# Interface mutations in a minibinder against a DUF2612 protein

The target was a DUF2612 domain-containing protein from Enterobacteriaceae.

Target sequence: MLTIQQLDEFKKDIEKELRIVKWAPTYIQIADMHRRIMAVINDNGTPNIRKIVNDVYGKPITVFVTDGLDMSTESTLLAKLRAQAQERQQGDKK

Starting binder sequence: SEKLLQLTEEALEDARQRGASPQQVRNLRQLRRVVRQKIRGQPPTGPFGGMSDDEIFRKVLEIAFDIMNN

Folding the sequences together gives this model.
């Protein structure tokens, strides 16, 4: 289950993933982003994290632009969220 | 805690902006009161007074998401 501590951690994970420099989301907005992303993961999809975050926030976000040097083949946030989804699915089967 | 109160305040403002039902607003106000009582070291009262911080957190989010689906 999502806790307020996990919500703070998720906000920091988004900031790292998208390289956000300045934004001011409410806790409600962060929770909404989380539920939308997890809904896609639980449906065996690949969420567009940037699109979901922008859709929920609804305002421009200042990000740090890189030269694409962060072109890793696997998102750290996505991997973490998929592991959380797998843990929940295993608990549901039991 | 302070973050739980902030969440509850955000939910009330969002409820006002989205035109939440009177029952939804009443429930959020009752949850806010419990959180304020806990912060002040007062005994929690009302229908949600027996709830833990985690239960309050989940209930506030449940109501907030229901309002988004109105």
């Amino acid at each position: 289950m999502l806790t307020i501590q996990q919500l703070d951690e998720f906000k920091k994970d988004i900031e790292k993933e998208l390289r956000i420099v300045k934004w001011a989301p409410t806790y409600i907005q962060i929770a909404d982003m989380h539920r939308r992303i997890m809904a896609v993961i639980n449906d065996n999809g690949t969420p567009n994290i940037r699109k979901i975050v922008n859709d929920v926030y609804g305002k421009p976000i200042t990000v740090f632009v890189t030269d694409g040097l962060d072109m890793s083949t696997e998102s750290t946030l996505l991997a973490k969220l998929r592991a959380q989804a797998q843990e929940r699915q295993q608990g549901d089967k039991k | 805690s302070e973050k739980l109160l902030q969440l509850t305040e955000e939910a009330l403002e969002d409820a006002r902006q989205r035109g939440a039902s009177p029952q939804q607003v009443r429930n959020l106000r009752q949850l806010r009161r419990v959180v304020r009582q806990k912060i002040r070291g007062q005994p929690p009262t009302g229908p949600f007074g027996g709830m833990s911080d985690d239960e309050i957190f989940r209930k506030v989010l449940e109501i907030a998401f229901d309002i988004m689906n109105n």

All structures and effects on binding described here were computed, not measured in the laboratory.

## Helices 1 and 3 against the target's N-terminus and Y27–I28

The first trial, F57M in binder helix 3, was predicted to stabilize the complex and became the reference, the design on which further mutations were made. Methionine kept phenylalanine's contacts with target L2, T3, I4 and L7. Binder L7 now reached target I4, while binder K3 lost its packing against target D8. A slimmer, flexible side chain may have fitted this largely nonpolar patch more easily.

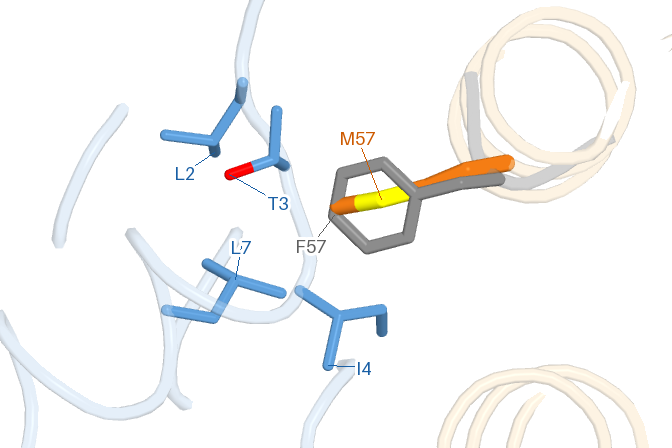
F57M beside target L2, T3, I4 and L7, with the old side chain gray, the new one orange and the target's residues blue. The close-ups each come from a single predicted structure, whose polar contacts are dashed; the text goes by what most predictions agree on, which may be fewer bonds.

Q6S, L7K and E10Y, all in helix 1, were together predicted to diminish binding sharply. All three original residues had touched target Y27, with E10 hydrogen-bonding to its backbone. The variant could not be placed reliably, so a buried lysine charge and a missing hydrogen bond remained only possible explanations.

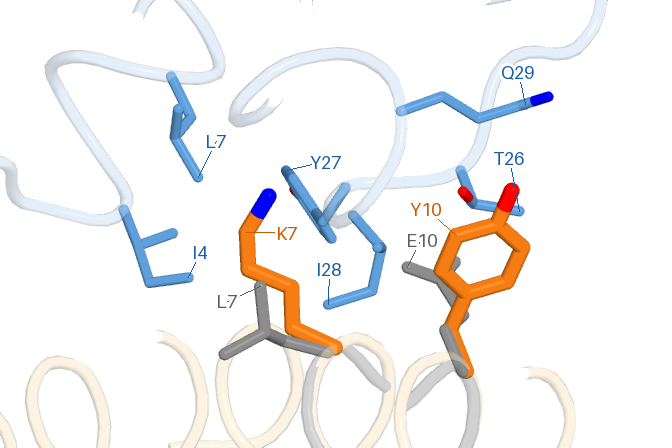
L7K and E10Y laid onto the reference pose, near target I4, T26, Y27 and I28.

Tried alone, E10F was expected to hurt severely, and no dependable binding mode emerged. Glutamate had rested against target T26 and Y27 at the start of a helix, where exposed backbone amides suit a carboxylate. A phenyl ring presumably could not replace that polar interaction.

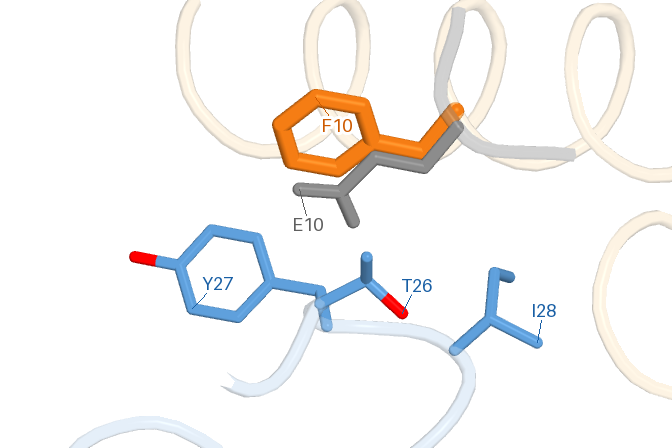
E10F beside target T26, Y27 and I28.

The pair K3P and M57L was predicted to boost binding and was carried forward. Proline still touched target I4 and Y27 but gave up the salt bridge to target D8, while leucine retained only target T3 and I4. Binder L7 lost target I4, and binder E10 gained a hydrogen bond to the backbone of target I28. Neither mutation could be credited separately, but the salt bridge appeared dispensable.

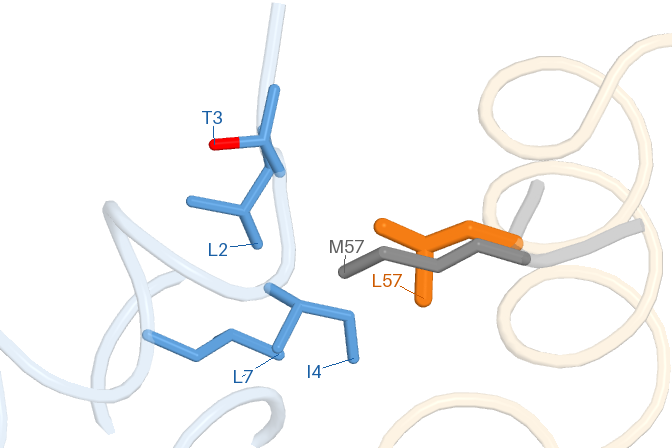
M57L beside target L2, T3, I4 and L7.

With L7M and R58V, the design was expected to be a weaker binder. Valine preserved the contact with target M1, but methionine kept only target Y27 and lost I28. The hydrogen bond from binder E10 to target I28 also disappeared, suggesting that helix 1 sat less snugly.

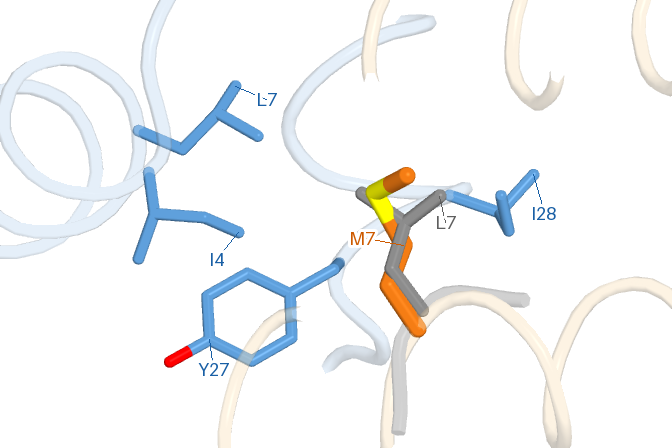
Binder mutation L7M near target I4, Y27 and I28.

K38M in helix 2, G41Q in a loop and L57E in helix 3 were predicted to destabilize the complex greatly, leaving no trustworthy pose. Only L57 had made steady contact, with target T3 and I4. A charge beside nonpolar I4 was a plausible cause, although the other mutations might have disturbed the binder's fold.

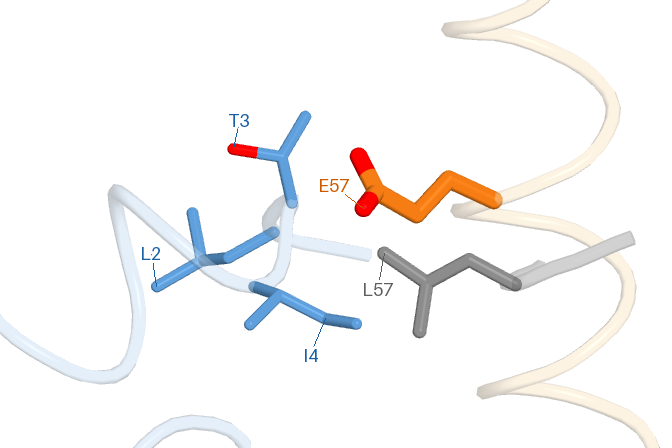
L57E beside target L2, T3 and I4.

The combination of D14L, L28I and L57T was expected to help, and it became the reference. Where aspartate had only grazed target I28, leucine packed against it, a better chemical match. Threonine kept target T3 and I4, and binder I28, in helix 2, made no lasting contact. Binder L7, E10 and D54 gained packing against target I4, I28 and T3, respectively, while binder A11 lost its hold on target I28. The individual contributions were not resolved.

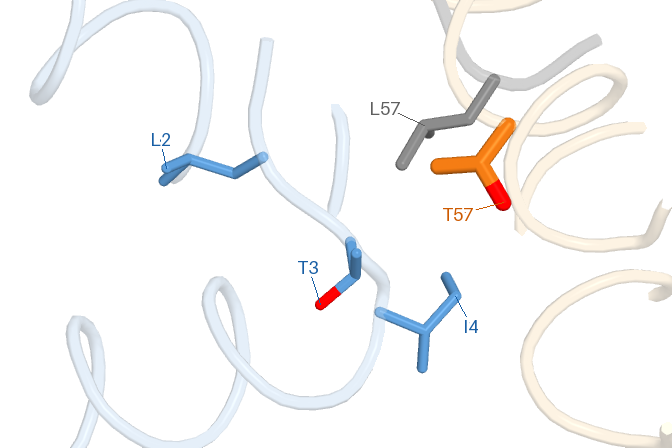
L57T beside target L2, T3 and I4.

E62Y with A64K, both in helix 3, was predicted to diminish binding greatly, and the variant's placement was uncertain. E62 had no steady target partner, whereas A64 had lain against target I28. A long, charged lysine probably suited that close, nonpolar contact poorly.

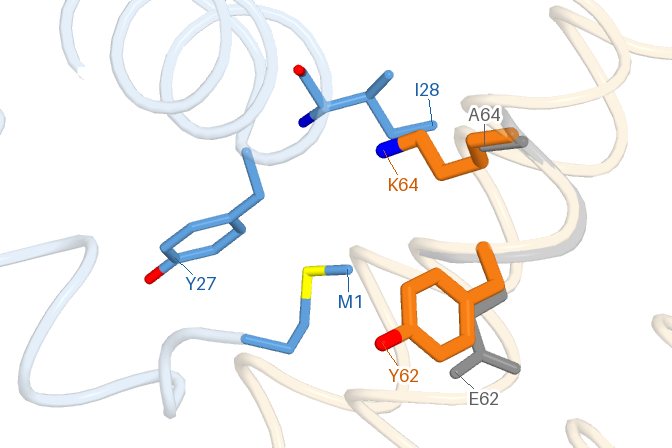
E62Y and A64K laid onto the reference pose, near target M1, Y27 and I28.

P3K, L14D and T57F restored three starting residues, giving what was expected to be a much weaker binder. The salt bridge to target D8 returned, as did contacts with target L2 and L7. However, binder positions 10, 14 and 61 all lost packing on target I28, and binder L7 lost target I4. Enclosing target I28 seemed to matter more than the recovered contacts.

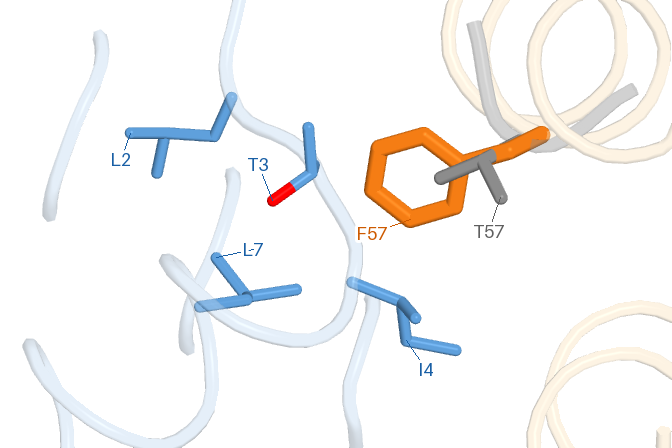
T57F beside target L2, T3, I4 and L7.

## The periphery and the surroundings of target I28

D54N, in helix 3, was predicted to leave binding essentially unchanged, so the reference was retained. Asparagine lay against target T3 as aspartate had, implying little need for the negative charge.

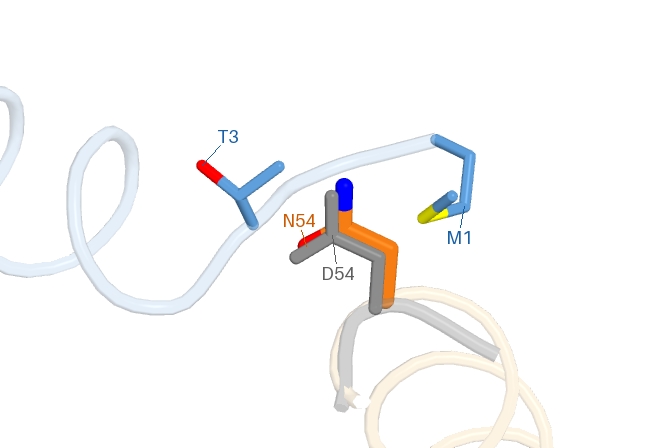
D54N near target M1 and T3.

The loop mutation Q42E was expected neither to help nor to hurt and was not kept. Neither side chain made steady contact with the target, consistent with a position outside the interface.

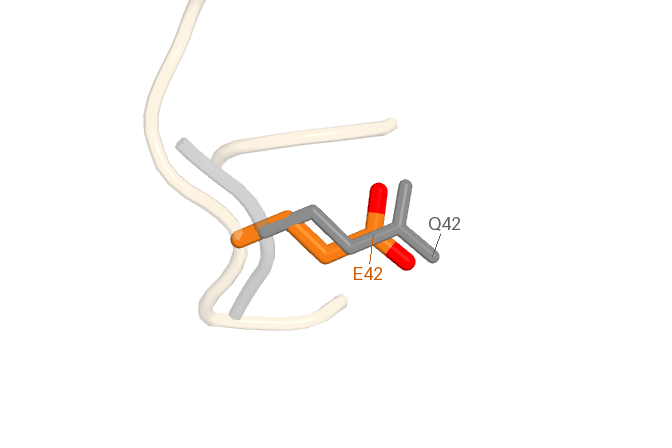
Q42E, with no target residue close enough to be drawn.

Together, E10P, A11R and D54E were predicted to destabilize the complex severely. No reliable pose was obtained, but proline lacks the carboxylate that had bonded to the backbone of target Y27 and I28, and it can distort a helix. Arginine may also have crowded target I28, which alanine had only brushed.

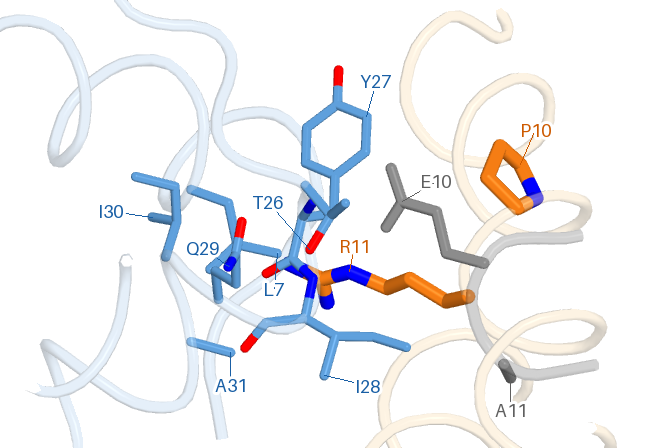
E10P and A11R laid onto the reference pose, near target T26, Y27, I28 and A31.

L14V made no appreciable difference to predicted binding, and leucine stayed. Valine still packed against target I28, suggesting that a smaller aliphatic side chain sufficed there.

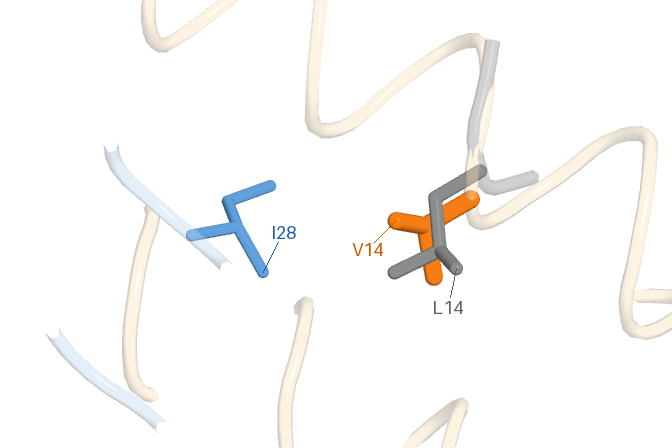
L14V beside target I28.

A variant carrying L7M, E10N and R58M was expected to be a weaker binder. Both methionines kept their predecessors' contacts, but the shorter, neutral asparagine touched only target T26 and made neither backbone hydrogen bond. Binder Q6 and L14 also lost target Y27 and I28, respectively. These changes pointed toward E10N, although L7M had also featured in an earlier unfavorable trial.

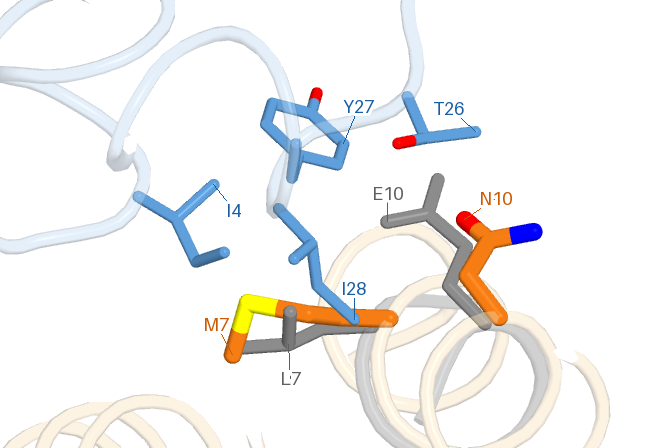
E10N and L7M near target I4, T26, Y27 and I28.

## Helix 3 from target A31 and R35 to T3

L61V and F65W were jointly predicted to diminish binding. Valine kept target A31 but no longer reached I28, and tryptophan kept target R35 while losing A31 and D32. Both now touched target M1, which apparently did not compensate for the reduced packing along the target helix.

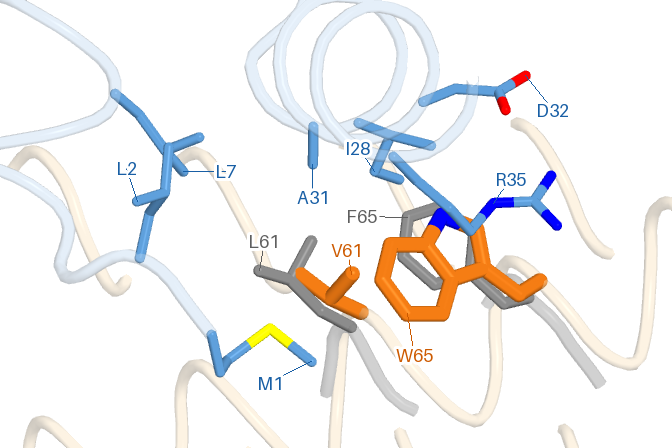
F65W and L61V near target M1, I28, A31, D32 and R35.

Pairing E10I with L61Y was expected to hurt greatly and yielded no credible binding mode. Isoleucine could not supply glutamate's hydrogen bonds, and tyrosine may have been too large for leucine's place against target I28 and A31. Either mutation could have been responsible.

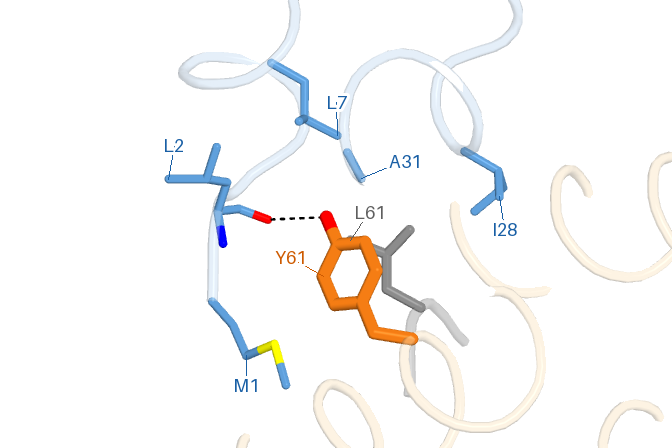
L61Y near target M1, L2, L7, I28 and A31.

With D54T, the predicted stability of the complex was about the same, and the reference stood. Threonine only skimmed target T3, so the packing that aspartate had provided there probably contributed little.

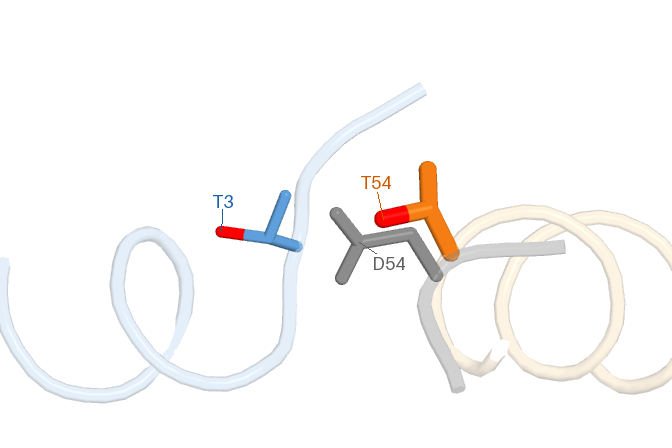
D54T beside target T3.

D54N, T57A and R58S together were expected to give a comparable binder and were not adopted. Asparagine kept target T3 and serine kept target M1, while alanine lost target T3 and scarcely reached I4. This stretch of helix 3 appeared to need neither long side chains nor its original charges.

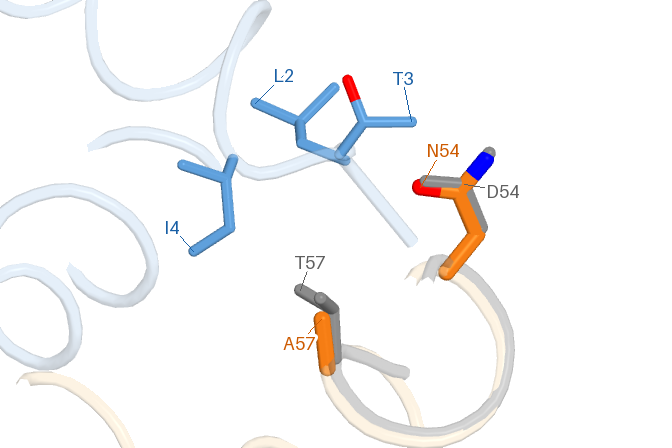
T57A and D54N near target L2, T3 and I4.

## The interface as a whole

The best design was the reference established in the seventh trial, which differed from the start by K3P, D14L, L28I and F57T. It was expected to be a far stronger binder than the starting design, and its interface was modelled with confidence.

Final binder sequence: SEPLLQLTEEALELARQRGASPQQVRNIRQLRRVVRQKIRGQPPTGPFGGMSDDEITRKVLEIAFDIMNN

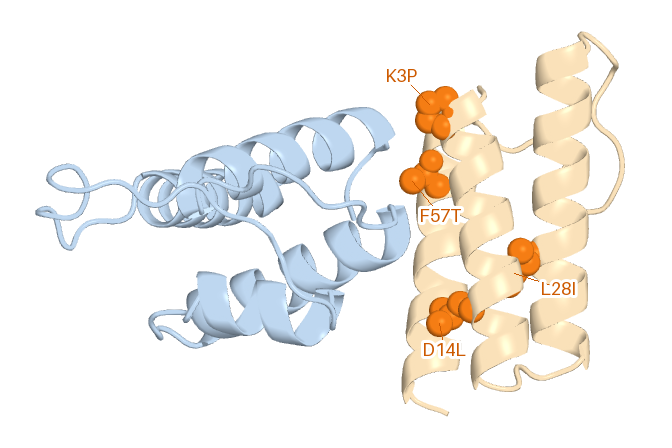
The final complex, with the target pale blue, the binder pale orange and the side chains that differ from the start shown as orange spheres.

The predictions favored a binder organized around target Y27 and I28. Glutamate at binder position 10 hydrogen-bonded to their backbone, and every variant that replaced it fared worse, although only E10F tested the position alone. Nonpolar binder residues surrounded target I28: leucine at 7 and 61, leucine or valine at 14, and alanine at 64. Binder F65 extended this surface across target A31, D32 and R35.

Near the target's N-terminus, the predictions favored a modest, uncharged side chain such as threonine at binder position 57. They accepted proline at binder position 3 without a salt bridge and tolerated neutral polar residues at 54 and 58. They argued against removing binder E10 or returning to phenylalanine at 57. On the less certain evidence of combined mutations, they also disfavored charges at binder positions 7, 11, 14, 57 and 64, methionine at 7, valine or tyrosine at 61, and tryptophan at 65.